The target is the bacterial crossover junction endodeoxyribonuclease RuvC.

Target sequence: MIVAGIDPGLQNTGLAIVKKMDQSVELVQYHLVKNKQSDSFDARLKTIYDQIFDFFRSFRPDVVALEEVFYAKNAQVALKMGHARGVAILAAANSGIPVVEYSPREIKLSVTGNGNASKYQVQQMILKILGITEIPETFDITDAMAAAYCHSQRAKT

Starting nanobody, numbered sequentially along its chain: QVQLVESGGGLAQAGGSLRLSCAASGRTFIFYSMAWFRQPPGKEREFVAAGSSSGGKKYYADSVKGRFTISRDNAKNTVYLQMNSLKPEDTAVYYCAAGLVGPARSESEFAYWGQGTQVTVSS

A model of the two together, with the target as the first chain:
Amino acid sequence: MIVAGIDPGLQNTGLAIVKKMDQSVELVQYHLVKNKQSDSFDARLKTIYDQIFDFFRSFRPDVVALEEVFYAKNAQVALKMGHARGVAILAAANSGIPVVEYSPREIKLSVTGNGNASKYQVQQMILKILGITEIPETFDITDAMAAAYCHSQRAKT
Amino acid sequence: QVQLVESGGGLAQAGGSLRLSCAASGRTFIFYSMAWFRQPPGKEREFVAAGSSSGGKKYYADSVKGRFTISRDNAKNTVYLQMNSLKPEDTAVYYCAAGLVGPARSESEFAYWGQGTQVTVSS
Repeated sequence: MIVAGIDPGLQNTGLAIVKKMDQSVELVQYHLVKNKQSDSFDARLKTIYDQIFDFFRSFRPDVVALEEVFYAKNAQVALKMGHARGVAILAAANSGIPVVEYSPREIKLSVTGNGNASKYQVQQMILKILGITEIPETFDITDAMAAAYCHSQRAKT
Repeated sequence: QVQLVESGGGLAQAGGSLRLSCAASGRTFIFYSMAWFRQPPGKEREFVAAGSSSGGKKYYADSVKGRFTISRDNAKNTVYLQMNSLKPEDTAVYYCAAGLVGPARSESEFAYWGQGTQVTVSS
């Protein structure tokens, strides 16, 4: 089973693909979609959509895992997240790939065994699980890996 | 598939500069980590520099650190190696390589290779 994970954001969107095998999970690919603050809002959304769509076309995941948006402490951040998230879901829909969602607690629990783990703890554990020796440039990438890993552990085979 | 073509090699004086380019074909270029390797005369091919698909994470061999810079332009499907403060020891055939998973330093991690471009540094 090939599982994609997405950590949406207007500035940075993390993408990852893992392959679930009988007793292991292997990293297939990851990518960071970076936007410039100087780009227009619509151009930034188009870049996110285009790169996600091309990523799915290139690596053909069976399912996309996303972190649930539970509530926003900052309305401005929530709106920007929602736009990037909507674009990611649309790219999955146009690719014919189903979307599943997991809470932050579910993702953290799956990766670390602790539903209240820090982002740093999640990053360190997912890198160890996937055998990655070089730390990726942002948490967006490891958050995407963690979402994909979560589904790979919770999905019925 | 990705096809890689290096250019920009040639003759340089010690202390001089050269800029190598590696043009890639295909829509999947933006997802690959990219690297430069070199093969000095009579030696094994060795790692020079690598960069993540986003261009944010970069790694250098100790022998080139501070003198060489890897960069990429995803709009042009091109990766660059800026070589400054050149030394005769930098004389080699330089190869561009593409990997499927994050930046790596071992030849075995790269699936696609260019044909190489010669760099010669005279003293």

All structures, and all gains, losses and ties, are computed predictions rather than measurements.

## Trial 1

Q: In the binder's CDR1, Arg27 forms a salt bridge with target Asp54, close to the like-charged target Arg57, and Ile30 rests against target Gln51. What does Arg27Ala+Ile30Ser do?

A: The modelled interaction gets weaker, and the starting design stays. No reliable pose emerges. Shortening both side chains probably loosens their hold on the target's helix, though either could be responsible.

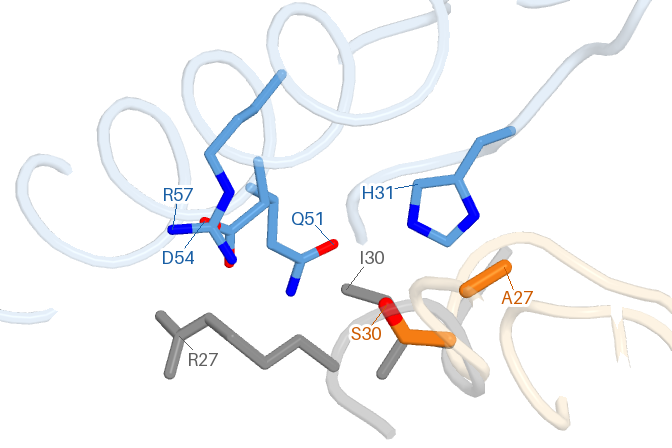
Arg27Ala+Ile30Ser near target Gln51, Asp54 and Arg57, with old side chains gray, new ones orange and target residues blue. Here and below, any dashes link polar atoms that lie close in one sampled model; a bond that most other predictions lack is treated as absent in the text.

## Trial 2

Q: Binder Phe31 lies against target His31, Asp54, Phe55, Ser58 and Phe59, with a backbone hydrogen bond to Gln29. How does Phe31Tyr fare?

A: It weakens the modelled interaction and is dropped. The pose is uncertain, but the added hydroxyl may be hard to fit into this partly aromatic pocket.

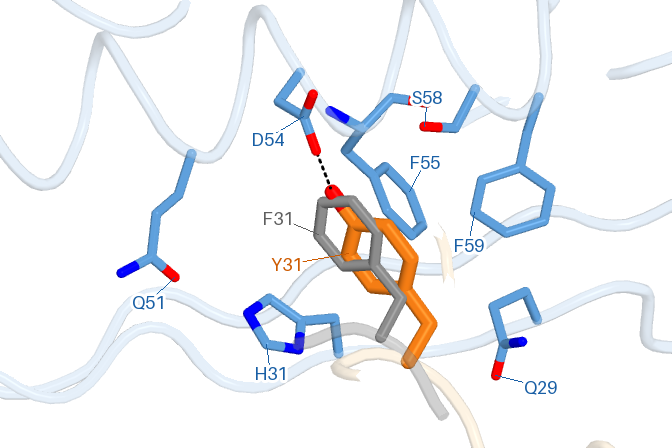
Phe31Tyr with target His31, Phe55 and Phe59.

## Trial 3

Q: In CDR3, Gly102 grazes target Tyr30, while Glu107 has no lasting contact. What follows from Gly102Tyr+Glu107Leu?

A: The modelled interaction weakens, so neither is kept. With no dependable pose, contacts cannot explain why.

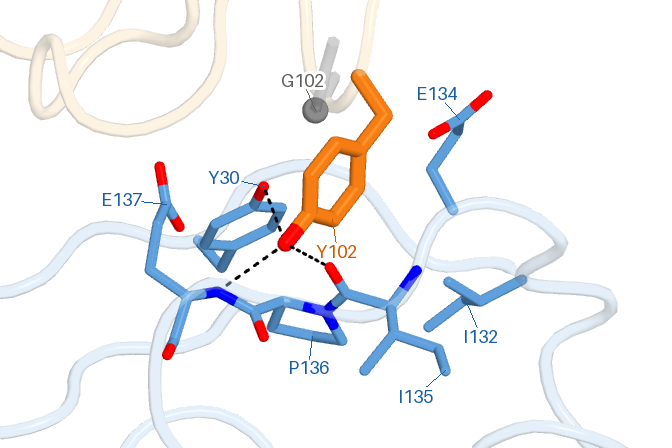
Gly102Tyr near target Tyr30, Ile132 and Glu134.

## Trial 4

Q: What happens when Phe31Thr removes the binder's ring from between the target's strand and helix?

A: The modelled interaction gets weaker, and Phe31 stays. The placement is unclear, but small, polar threonine probably cannot fill the space beside target Phe55 and Phe59.

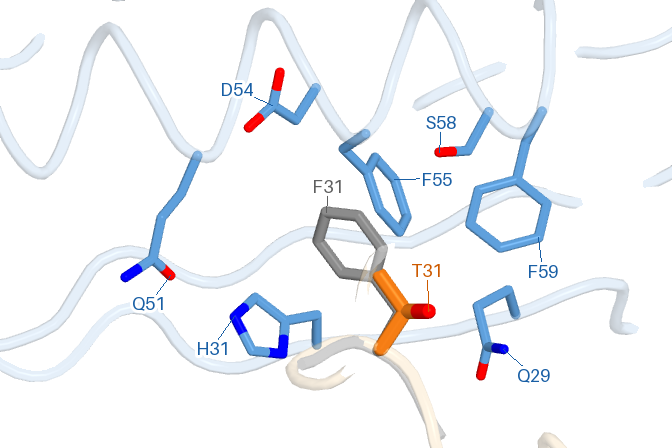
Phe31Thr, laid onto the earlier pose, with target His31, Phe55 and Phe59.

## Trial 5

Q: Binder Tyr32 brushes target Gln29, and Ser54 in CDR2 hydrogen-bonds to target Glu137. What is the effect of Tyr32Phe+Ser54Pro?

A: The result is a weaker modelled interaction, and the pair is discarded. No pose is trustworthy. Proline cannot donate serine's hydrogen bond, which may matter, but Tyr32 loses its hydroxyl too.

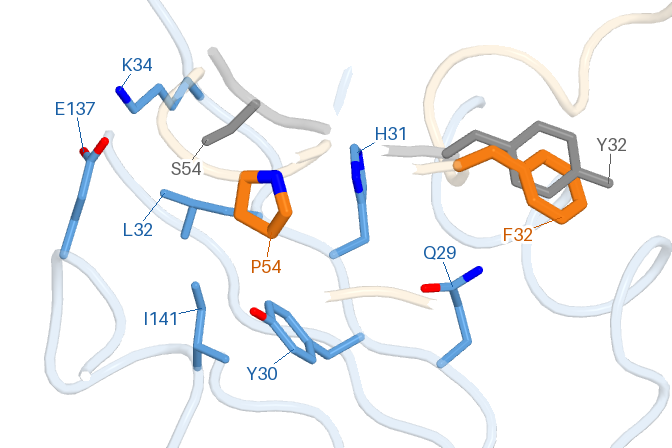
Tyr32Phe+Ser54Pro near target Gln29 and Glu137.

## Trial 6

Q: Ser52 in CDR2 just reaches target Glu137, and Leu100 in CDR3 makes a backbone hydrogen bond to target Gln29. What about Ser52Leu+Leu100Pro?

A: Again the modelled interaction weakens, and both are dropped. The pose is unresolved. Proline lacks a backbone NH and restricts the loop, so it may disturb the bond to Gln29, although Leu52 could also contribute.

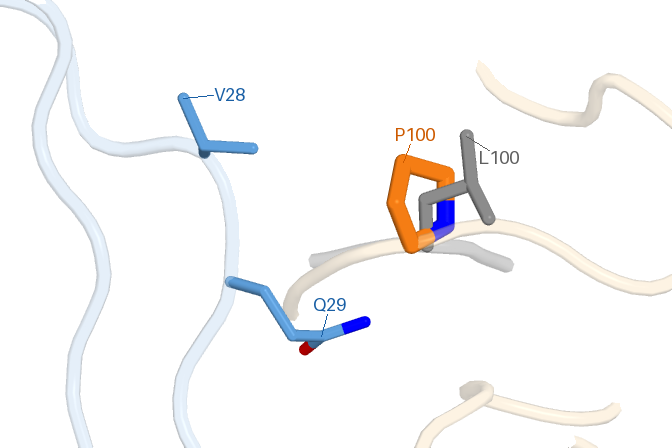
Leu100Pro beside target Val28 and Gln29.

## Trial 7

Q: Binder Ile30 leans on target Gln51, and Lys57 in CDR2 on target Glu137. How does Ile30Thr+Lys57Trp compare?

A: Its modelled interaction is weaker, so it is set aside. No clear pose forms. Losing nonpolar surface at 30, or positive charge near an acidic stretch of the target, could account for this.

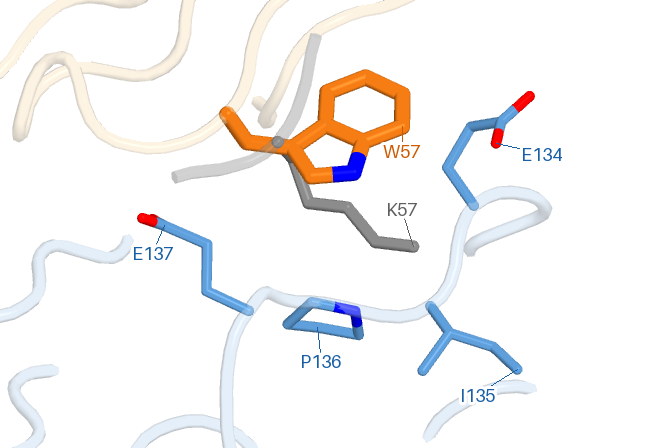
Lys57Trp near target Glu134 and Glu137.

## Trial 8

Q: Binder Gly102 has only a glancing contact with target Tyr30. What does Gly102Asn do?

A: The modelled interaction is essentially unchanged, and glycine stays. The position seems to tolerate a side chain, though the pose is too uncertain to assign contacts.

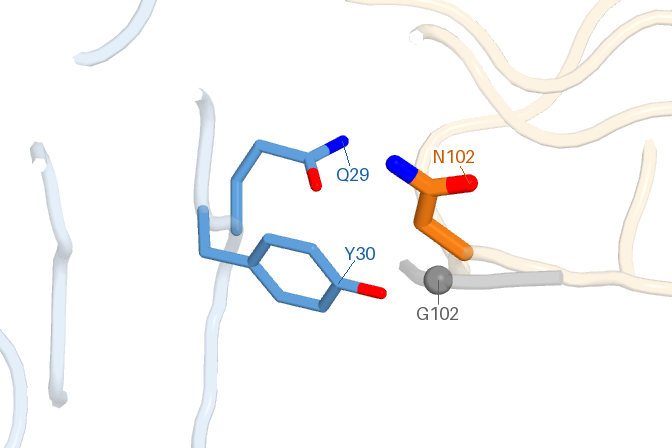
Gly102Asn beside target Gln29 and Tyr30.

## Trial 9

Q: Binder Ser54 hydrogen-bonds to target Glu137, and Gly102 skims target Tyr30. What comes of Ser54Thr+Gly102Tyr?

A: The modelled interaction gets weaker, leaving the starting design in place. Threonine keeps a hydroxyl, and without a settled pose the cause remains open.

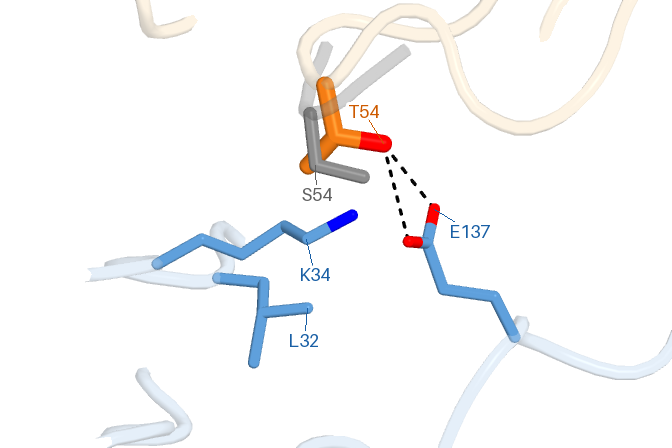
Ser54Thr near target Leu32, Lys34 and Glu137.

## Trial 10

Q: Binder Phe31 fills its pocket, Tyr32 brushes target Gln29, Leu100 bonds to that glutamine through the backbone, and Pro103 grazes target Tyr30 and Glu134. What does Phe31Leu+Tyr32Leu+Leu100Gln+Pro103Val do?

A: It gives a weaker modelled interaction, and none is retained. The pose is doubtful. Losing the Phe31 ring is a plausible cause, but the replacements cannot be separated.

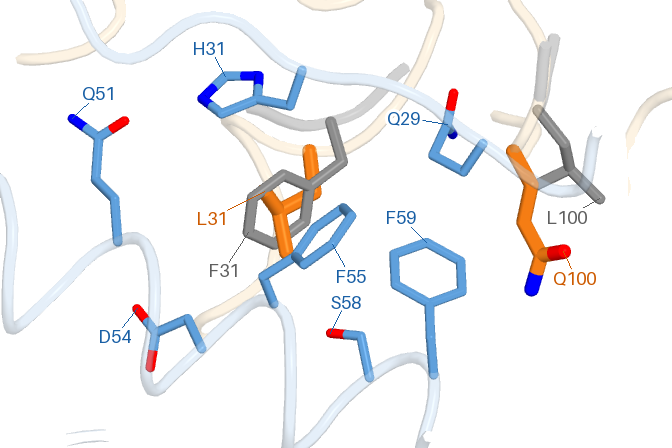
Phe31Leu and Leu100Gln near target Gln29, Phe55 and Phe59.

## Trial 11

Q: Gly99 in CDR3 makes no consistent contact with the target. What is the effect of Gly99Ser?

A: The modelled interaction gets stronger, making this the best design so far. Ser99 also stays clear of the target, while binder Phe31 loses its packing on target Ser58 and binder Tyr59 its hydrogen bond to target Glu134. Contacts do not explain the gain; serine may steady the loop, being less flexible than glycine.

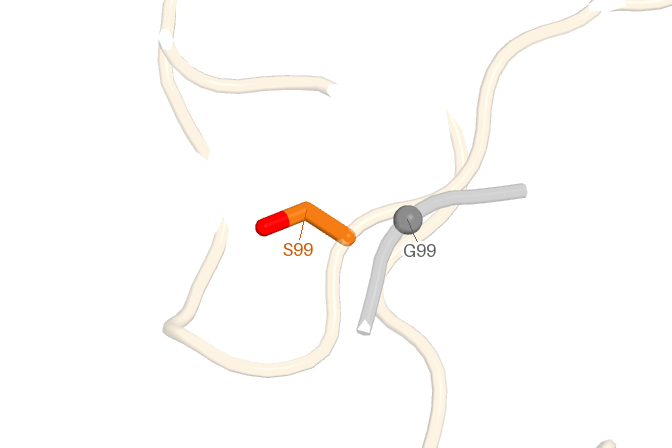
Gly99Ser, with no target residue close enough to draw.

## Trial 12

Q: In the best design so far, Ser52 hydrogen-bonds to target Glu137, Val101 rests on target Leu27, Gly102 grazes target Tyr30, and Glu107 has no stable contact. How does Ser52Thr+Val101Lys+Gly102Tyr+Glu107Leu fare?

A: The modelled interaction strengthens, and all are carried forward. The pose shifts. Tyr102 lies against target Leu27, Gln29, Tyr30, Ile132 and Glu134, hydrogen-bonds to Glu134, and pairs backbone to backbone with Val28. Thr52 only brushes target Glu134, Lys101 skims target Val28 and Gln29, and Leu107 has no steady contact.

Binder Arg27 and Ile30 gain packing on target Asp54 and His31, respectively, while binder Ser53 and Ser54 lose their hydrogen bonds to target His31 and Glu137. Tyr102 plausibly anchors the loop on the target's strand. Yet it featured in weaker designs in trials 3 and 9, so any benefit seems to depend on the accompanying replacements or on Ser99.

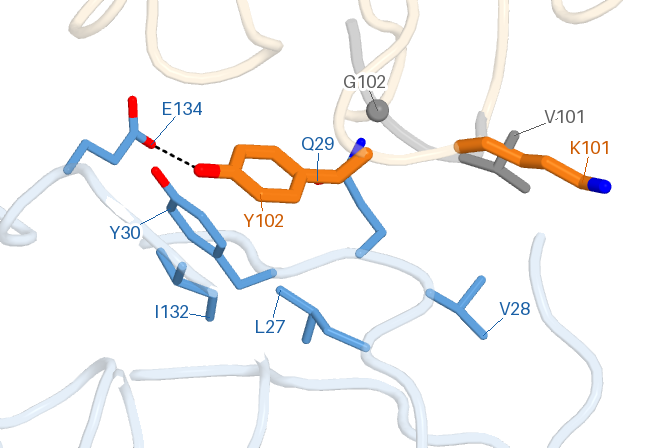
Val101Lys and Gly102Tyr with target Leu27, Val28, Gln29 and Tyr30, the old binder laid onto the new pose.

## Trial 13

Q: Ser33 in CDR1 lightly touches target Gln29, and Lys58 in CDR2 has no persistent contact. What follows from Ser33Asp+Lys58Thr?

A: A stronger modelled interaction makes this the best design so far. Asp33 and binder Ser53 now hydrogen-bond to target Gln29, and binder Ser54 rests on target Tyr30 and bonds to its backbone. Thr58 stays out of contact, and Tyr102 stops packing on target Glu134. A carboxylate is a good acceptor for glutamine's amide, which may explain the gain, though Asp33 is not tested alone.

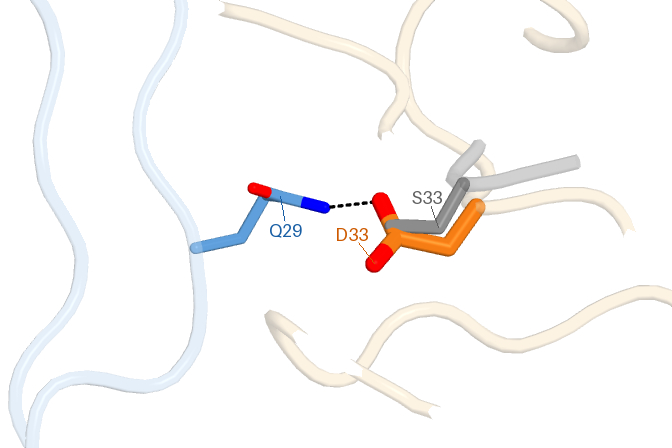
Ser33Asp beside target Gln29.

## Trial 14

Q: Binder Phe31 still occupies its pocket. Thr28 grazes target Asp54 and Ser58, Gly55 target Tyr30, and Tyr59 target Glu134. What does Thr28Ile+Phe31Asn+Gly55Ser+Tyr59Ile do?

A: The modelled interaction gets much weaker, and the trial 13 design stays. No credible pose remains. Polar asparagine in place of the Phe31 ring is the likeliest cause, given trials 2 and 4, but the others may contribute.

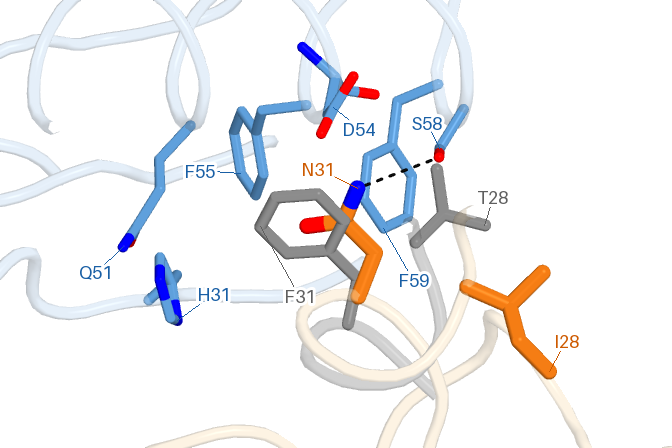
Thr28Ile and Phe31Asn near target Asp54, Phe55, Ser58 and Phe59.

## Trial 15

Q: Binder Thr28 lightly touches target Asp54 and Ser58, while Ser53 hydrogen-bonds to target Gln29. What about Thr28Arg+Ser53Asn?

A: The modelled interaction weakens sharply, and both are dropped. Arg28 packs against and hydrogen-bonds to target Ser58, and Asn53 bonds to target Gln29, His31 and the Tyr30 backbone. Binder Arg105 also gains a salt bridge to target Glu134. However, binder Ser54 loses its bond to target Tyr30, and Leu100 its packing on target Ser58. The contacts do not readily explain so large a drop; the bigger polar groups may cost more in crowding and lost water than their bonds repay.

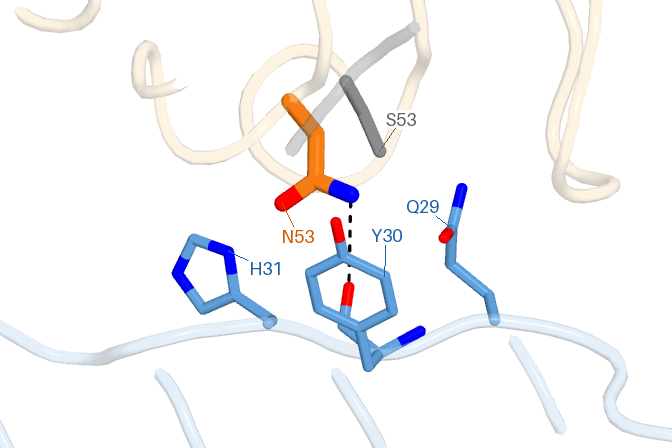
Ser53Asn with target Gln29, Tyr30 and His31.

## Trial 16

Q: Binder Ser53 hydrogen-bonds to target Gln29, and Pro103 now has no regular contact. What is the effect of Ser53Ala+Pro103Gly?

A: The modelled interaction gets much stronger, and both are kept. Ala53 only brushes target Gln29, Gly103 has no steady contact, and binder Lys57 gains a hydrogen bond to target Thr133. That seems too little to explain the gain. Alanine may fit more easily against the strand, or glycine may let CDR3 relax around Tyr102.

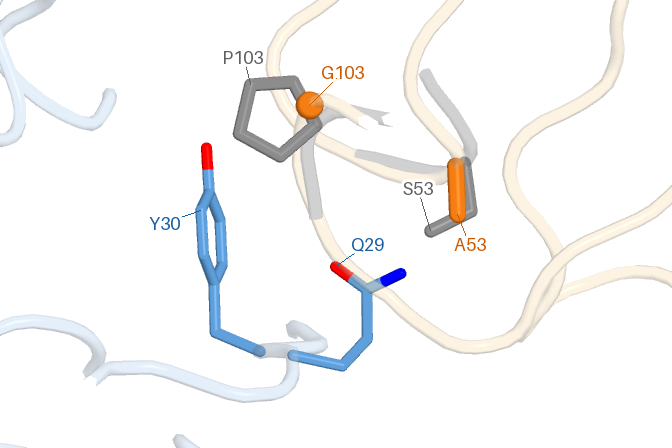
Ser53Ala+Pro103Gly near target Gln29 and Tyr30.

## What this target wants

The best design overall comes from trial 16, combining the replacements of trials 11, 12, 13 and 16. Its modelled interaction is much stronger than the starting design's, and its interface is predicted with confidence.

Final sequence: QVQLVESGGGLAQAGGSLRLSCAASGRTFIFYDMAWFRQPPGKEREFVAAGTASGGKTYYADSVKGRFTISRDNAKNTVYLQMNSLKPEDTAVYYCAASLKYGARSLSEFAYWGQGTQVTVSS

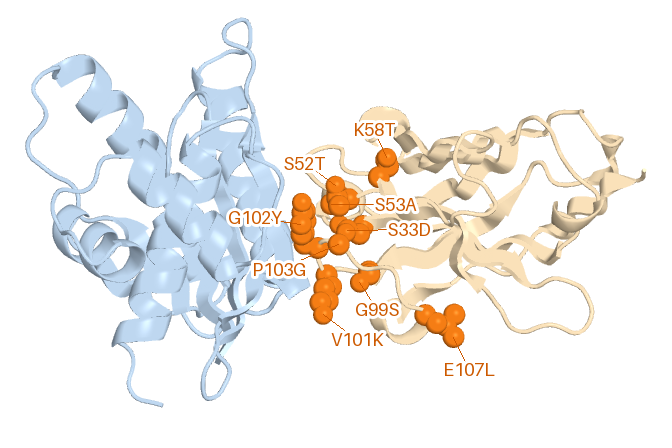
The final complex, with the target pale blue, the binder pale orange and side chains that differ from the start as orange spheres.

The predictions favor phenylalanine at binder position 31, set against target His31, Asp54, Phe55 and Phe59. Around it, Arg27 supplies a positive charge for target Asp54, Thr28 rests on the same residue, and nonpolar Ile30 covers target His31 and Gln51.

Along the target's strand, they favor an aromatic Tyr102 over Leu27, Gln29 and Tyr30, paired by its backbone with Val28. Target Gln29 takes hydrogen bonds from binder Asp33 and through backbone contacts with Phe31 and Leu100, whose nonpolar side chain reaches target Ser58 and Phe59. Small, polar binder Ser54 meets target Tyr30, and Lys57 reaches the target's loop at Thr133 and Glu134. Serine at binder position 99 is favored without direct contact, as is the small-residue pair Ala53 and Gly103.

The predictions argue against replacing binder Phe31, even with tyrosine. On evidence from combined replacements only, they also disfavor trimming Arg27 and Ile30, proline at 54 or 100, and larger polar residues at 28 and 53, even when these add hydrogen bonds.